Side-chain changes in a minibinder against a Brevibacterium DUF302 protein

The site on this DUF302 domain-containing protein from Brevibacterium posed a problem of mixed chemistry. One helix displayed isoleucine and methionine beside threonine, asparagine and arginine, while a neighbouring strand and loop added histidine and serine. A binder had to cover the greasy groups without leaving the polar ones short of partners.

Target sequence: MDAINHTMLVNRVLSSIKQQRPDLSEHVSHMSGSPAVGVKLQLSRDRSIMFAWVRDKSVVQWMIATPDQTLTPLRSGETVDDIASRLIEAFDRFAD

Starting binder, 83 residues: SPEAEKSEELGKQFKQVVKNNKILLKELKKLDPKAGKKFEKKLKKLIKAAKGFENFSIEEKKKRLDEVEENLDKLLDVVEAKQ

Structure prediction before any mutation:
């Protein structure tokens, strides 16, 4: 159940990034590893923007992680396109 | 080397995307067994075409990854429509 919904969300976000910014297609990928589920936007070898299902204290939720080690939760009512836009904005902000 | 790192990353991506295909395929088989069989046949062909993936060029690895990603996109649409 959750694995199916998480897989669907991750793929929708990844597709939305590619649709909004086709030039970023070579930077965006599925997060690798067990049991990681998420989307990665690679800035450089050691720097990435990540959208992942993570445990933060007693709460397990979707978070956006940026190279400055900030973890930000999703906002209420965010759509797939909203999430993709936030990841793209973070990518552009950290690309410099 | 950067090329060795890229090659290893493409392999990890391919495995993850195939895994994601299998997760959604299992669900589709429950929702619509006929569509499930059709997508299963397609995925098996894509996996067979990727036999020996670790020995492919970077360009061929990207091609095979694109193919399983495209299949995953289609599978996602079908599963979503039938839920």

The binder met the site with its first and third helices. All structures and outcomes here were computed, and none was measured. Each trial changed the binder and was compared with the template, meaning the best design up to that point.

1. The first trial put glutamate in place of Leu76 and tyrosine in place of Glu80, both on helix 3. The leucine had lain against the target's Met8, Asn11 and Arg12, and the glutamate had touched Met8 and paired with Arg12. The variant ranked far lower and could not be placed reliably on the target. A charge beside methionine and a lost salt bridge were both plausible causes.

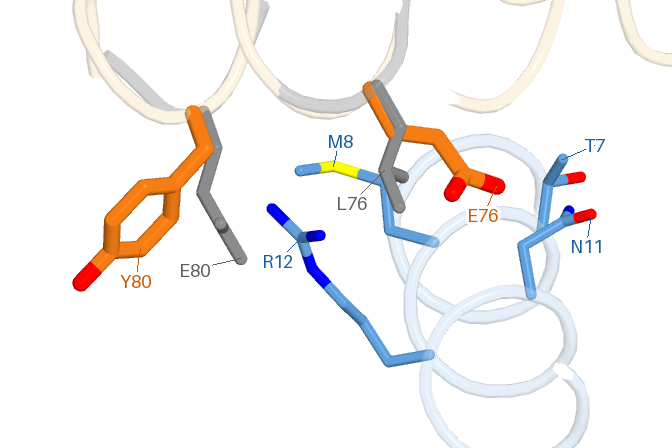
Glutamate in place of Leu76 and tyrosine in place of Glu80, overlaid on the template's pose, with old side chains gray, new ones orange and target Thr7, Met8, Asn11 and Arg12 blue. Only one of the repeated predictions is pictured each time, with dashes for its possible hydrogen bonds; the discussion ignores those that don't recur across predictions.

2. Tyrosine went in place of both Glu5, which had formed a salt bridge from helix 1 to the target's Arg45, and Leu76, over the target helix. The calculation strongly disfavored the pair. No dependable binding mode emerged, so the lost charge pair could not be separated from possible crowding at position 76.

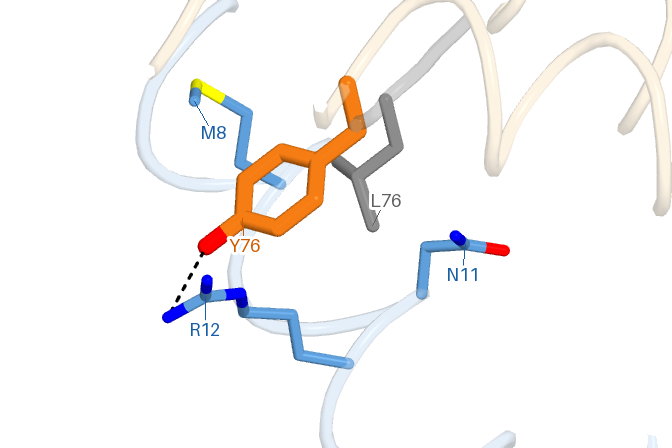
Tyrosine in place of Leu76, with target Met8, Asn11 and Arg12.

3. Aspartate in place of Glu27 shortened a helix 1 side chain that had rested on the target's Ile4. This was predicted to weaken binding greatly, and the complex became uncertain. Since the charge was unchanged, glutamate's extra methylene probably mattered, either for reaching Ile4 or for stabilizing the helix.

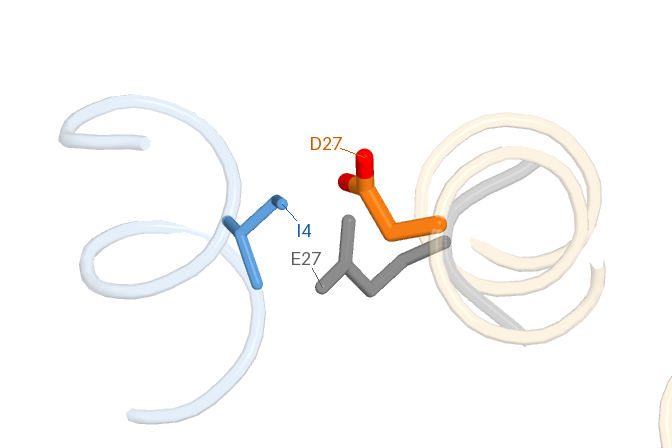
Aspartate in place of Glu27, with target Ile4.

4. Tyrosine in place of Glu80 was next tried alone, at the contact with the target's Met8 and Arg12. It ranked far below the template, with no trustworthy arrangement of the two chains. This change was therefore damaging by itself, perhaps because a neutral ring could not replace a carboxylate beside arginine.

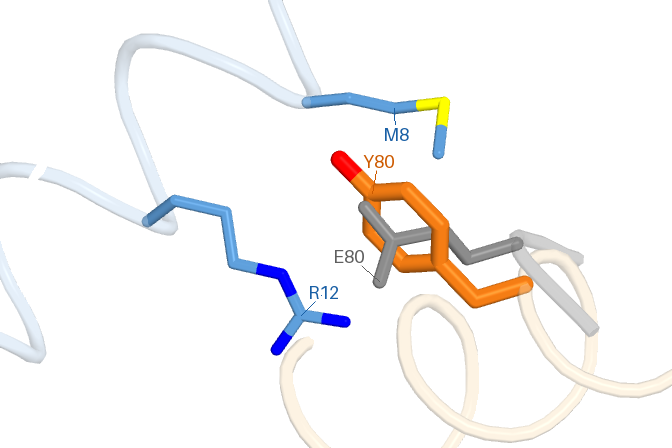
Tyrosine in place of Glu80, overlaid on the template's pose beside target Met8 and Arg12.

5. Glutamine in place of Asn20 lengthened a helix 1 amide that had leaned on the target's Thr7. The calculation strongly favored it, and it entered the template. Gln20 kept that contact and added hydrogen bonds to the target's Asn11 and His30, suggesting that the extra methylene let it bridge helix and strand. Elsewhere, binder Glu9 gained a hydrogen bond to target Ser32, and binder Gln13 left target Ser29.

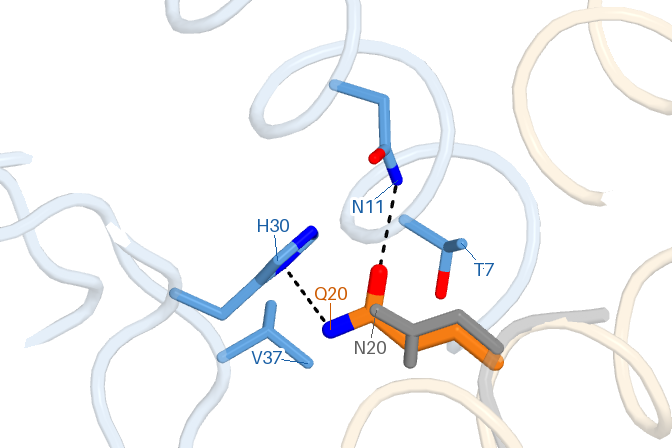
Glutamine in place of Asn20, with target Thr7, Asn11, His30 and Val37.

6. On helix 3, glutamine went in place of Leu72, which had covered the target's Asn11. The change was predicted to be very harmful and left the binder without a well-defined position. Although its neighbour was polar, this spot apparently called for a nonpolar side chain, possibly to support the binder's own fold as well.

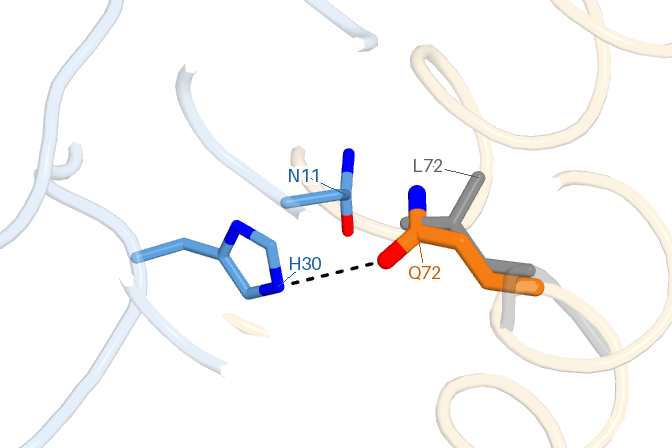
Glutamine in place of Leu72, with target Asn11 and His30.

7. Isoleucine in place of Gln83 altered the binder's last residue, which had touched the target's Met8. The variant ranked lower. Isoleucine still reached Met8, but binder Val79 no longer did, so the branched side chain may have displaced an existing contact.

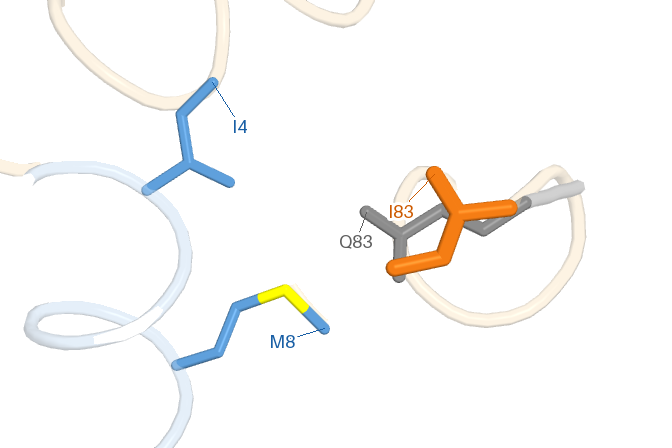
Isoleucine in place of Gln83, with target Ile4 and Met8.

8. This trial combined tyrosine in place of Gln20, the link to the target's Asn11 and His30, with tryptophan in place of Leu76, then lying on target Met8 and Arg12. Predicted binding weakened sharply, and no convincing complex formed. Either ring could have been too large, and the bridging amide was gone too.

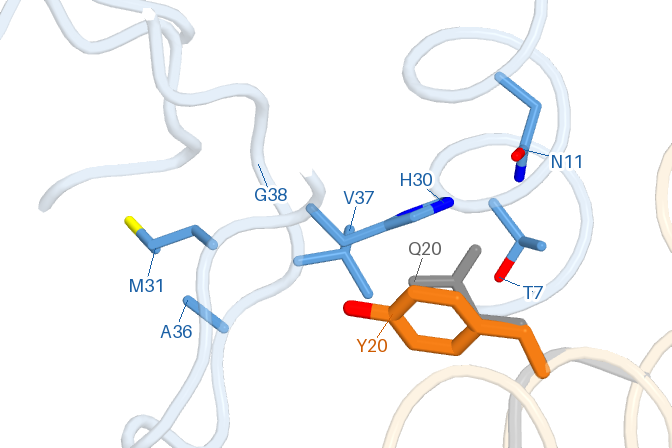
Tyrosine in place of Gln20, overlaid on the template's pose near target Thr7, Asn11 and His30.

9. Phenylalanine in place of Leu72 offered the target's Asn11 a larger nonpolar neighbour. It was heavily disfavored by the calculation, which found no reliable placement. Together with trial 6, this suggested that the position depended on leucine's shape as well as its greasiness.

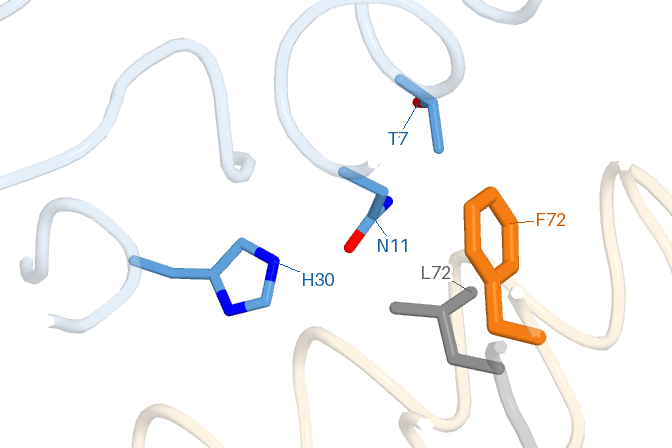
Phenylalanine in place of Leu72, with target Thr7, Asn11 and His30.

10. Valine in place of Leu76 trimmed the side chain facing the target's Met8 and Arg12. This design ranked higher and became the template. Val76 touched both residues and target Asn11, while binder Leu24 reached target Ile4 and Met8, and binder Glu69 met target His30. A smaller residue may have let the helices settle closer, although binder Gln20 lost its bond to Asn11, and binder Leu72 and Gln83 slipped off their partners.

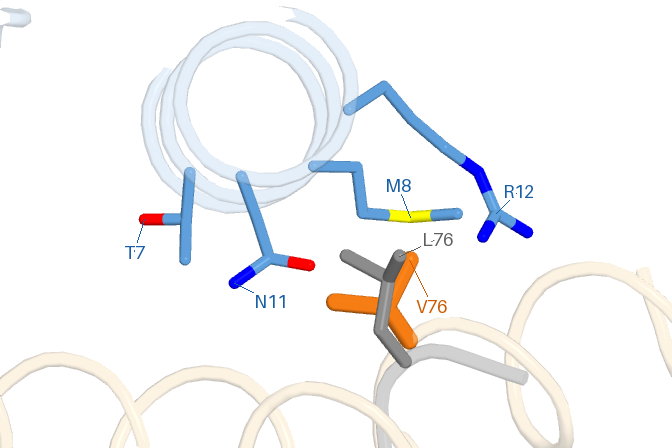
Valine in place of Leu76, with target Thr7, Met8, Asn11 and Arg12.

11. Isoleucine went in place of Gln16, which had only grazed the target's Met31, Ser34 and Val37, and histidine in place of Glu69, which had paired with target Lys18 and touched His30. Together they were predicted to strengthen binding, and both were carried forward. Ile16 lay against the target's His30 and Ser32, and His69 hydrogen-bonded to His30. Binder Gln13 gained a bond to the His30 backbone and Gln20 recovered target Asn11, while binder Val17 and Asp73 lost their respective contacts with His30 and Asn11. Better enclosure of His30 seemed the likely benefit, though this trial could not apportion it.

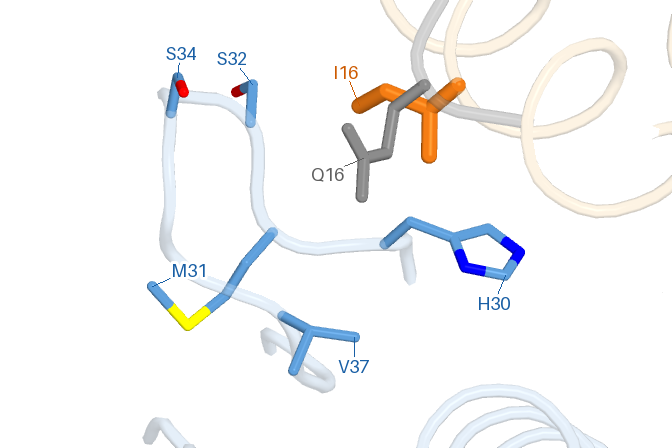
Isoleucine in place of Gln16, with target His30, Met31, Ser32, Ser34 and Val37.

12. Glutamine in place of Ile16, which had covered the target's His30 and Ser32, came with methionine in place of Glu27, the neighbour of target Ile4. The result ranked far lower. Met27 kept Ile4 and added target Met1, but Gln16 hardly met the target, and binder Gln20 lost its bond to Asn11. Poorer packing around His30 was a reasonable explanation, though the methionine could have contributed.

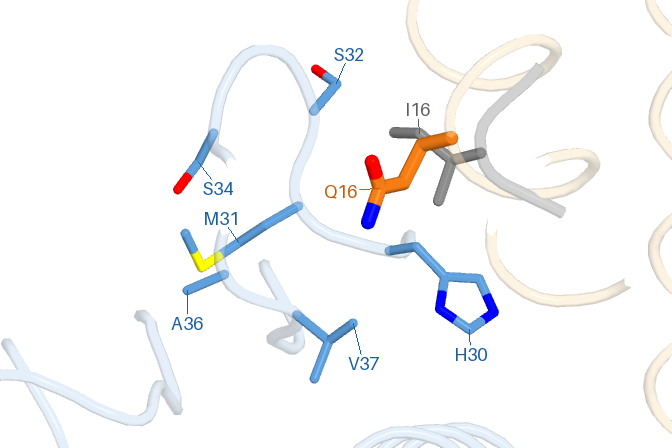
Glutamine in place of Ile16, near target His30, Met31 and Ser32.

13. Tyrosine in place of Gln20 was paired with arginine in place of Val79. The glutamine had engaged the target's Thr7, Asn11 and His30, and the valine its Met8. The calculation strongly disfavored this design and gave it no settled orientation. Lost hydrogen bonds, added bulk or a charge against methionine might each have been responsible.

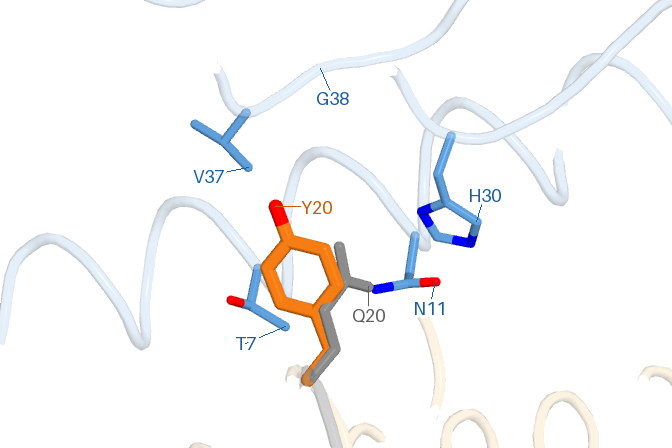
Tyrosine in place of Gln20, overlaid on the template's pose with target Thr7, Asn11, His30, Val37 and Gly38.

14. Aspartate in place of Ile16 and asparagine in place of Gln20 changed residues a helical turn apart, both in contact with the target's His30. The combination was predicted to be very harmful. Asp16 hydrogen-bonded to target Ser32 but left His30, and Asn20 kept target Thr7 and His30 but missed Asn11. Binder Gln13 and His69 also lost their bonds to His30, which the new serine bond apparently could not offset.

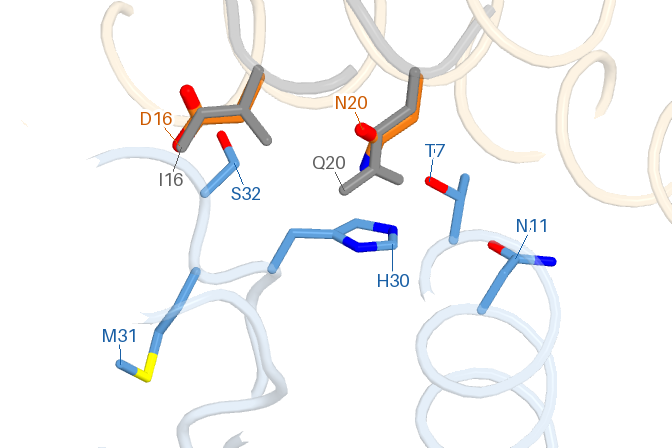
Aspartate in place of Ile16 and asparagine in place of Gln20, with target Thr7, Asn11, His30, Met31 and Ser32.

15. Alanine went in place of Glu80, which had lain along the target's Met8 and formed a salt bridge with Arg12. The design fell far below the template in rank. Alanine scarcely reached either residue, and farther away binder Gln13 let go of target His30. With trial 4, this pointed to a need for glutamate's combination of reach and charge.

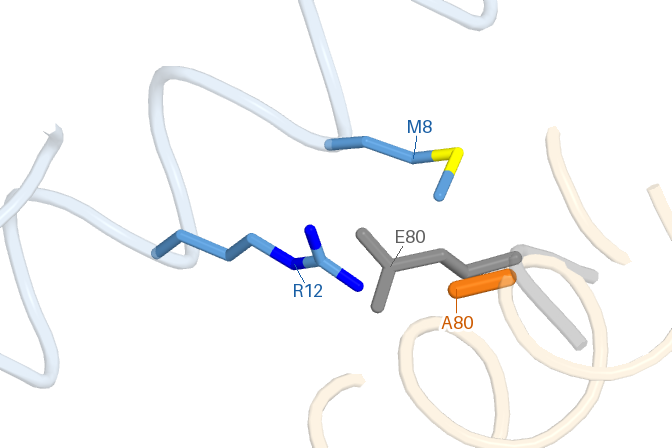
Alanine in place of Glu80, with target Met8 and Arg12.

16. Asparagine was put in place of both Gln20, the bridge between the target's Asn11 and His30, and Ile23, which had covered target Ile4. Binding was predicted to weaken. Asn20 still touched target Thr7 but made neither hydrogen bond, and Asn23 only brushed Ile4. Either loss could have outweighed the new bonds from binder Asp73 to target Asn11 and Ser15.

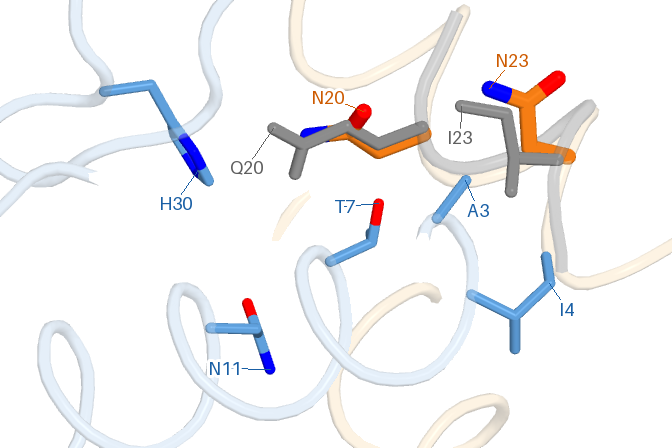
Asparagine in place of Gln20 and Ile23, with target Ala3, Ile4, Thr7, Asn11 and His30.

17. Leucine in place of Ile16, over the target's His30 and Ser32, accompanied histidine in place of Asp73, which had made only glancing contact with target Ser15. The calculation disfavored the pair. Leu16 kept the same partners, His73 hydrogen-bonded to Ser15, and binder Val17 and His69 gained packing against His30, so the contacts did not explain the result.

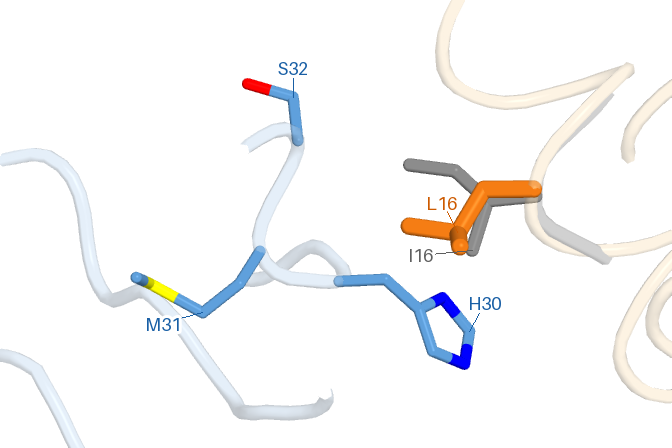
Leucine in place of Ile16, with target His30, Met31 and Ser32.

18. Alanine in place of Gln83 shortened the terminal residue, which in this template again touched the target's Met8. The change was predicted to be harmless, ranking about level, and the template was kept. Alanine made no lasting contact, implying that the terminal glutamine contributed little.

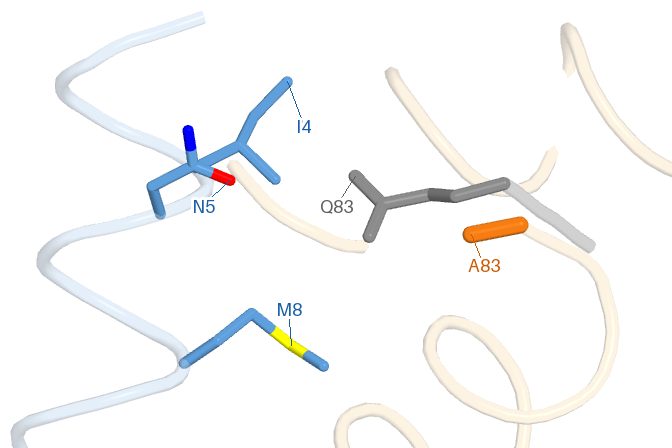
Alanine in place of Gln83, with target Ile4, Asn5 and Met8.

19. Alanine went in place of the binder's Glu8, which had no consistent partner on the target, and aspartate in place of Ile16, beside target His30 and Ser32. This variant ranked far lower. Ala8 stayed out of the interface, while Asp16 kept only Ser32 and binder Gln13 lost its hold on His30. The aspartate was the likelier cause, given trial 14, though it was never tried alone.

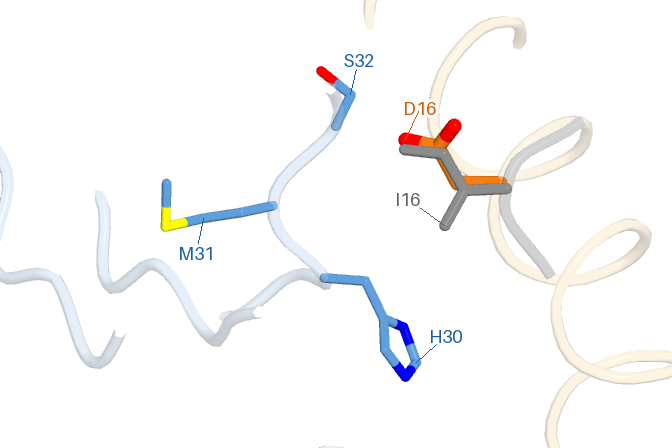
Aspartate in place of Ile16, with target His30, Met31 and Ser32.

The best design overall came from trial 11 and ranked far higher than the start, with a confidently predicted interface. It carried isoleucine in place of Gln16, glutamine in place of Asn20, histidine in place of Glu69 and valine in place of Leu76.

Final sequence: SPEAEKSEELGKQFKIVVKQNKILLKELKKLDPKAGKKFEKKLKKLIKAAKGFENFSIEEKKKRLDEVHENLDKLVDVVEAKQ

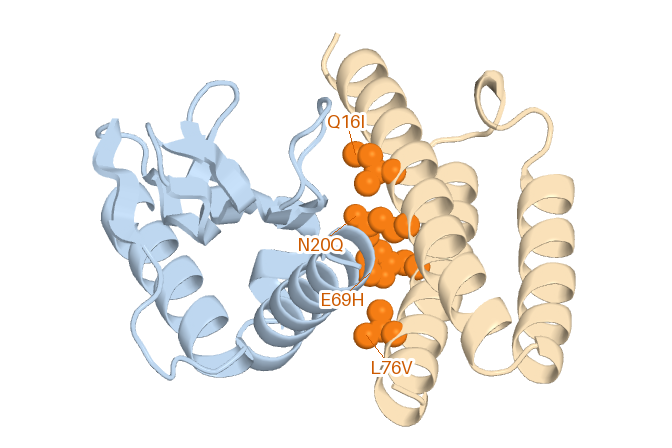
The whole final complex, with the target pale blue, the binder pale orange and side chains that differ from the start as orange spheres.

Along the target helix, the predictions favored aliphatic side chains of modest size: binder Ile23 and Leu24 around target Ile4, Val76 and Val79 over target Met8, and Leu72 against target Asn11. They also favored glutamate at binder position 27, beside Ile4, and at position 80, where it joined binder Asp77 in pairing with target Arg12. Around the target's His30, the preferred binder had glutamine at 20, long enough to reach Asn11 as well, with isoleucine at 16 and histidine at 69 favored as a pair and Gln13 bonding to the target backbone.

The predictions argued against shortening either of those glutamates, and against a polar or aromatic residue at 72. Designs with polar residues at 16 or 23, rings at 20 or 76, or charges at 76 or 79 also ranked lower, although those changes always came with another. Binder position 83 tolerated alanine but fared worse with isoleucine.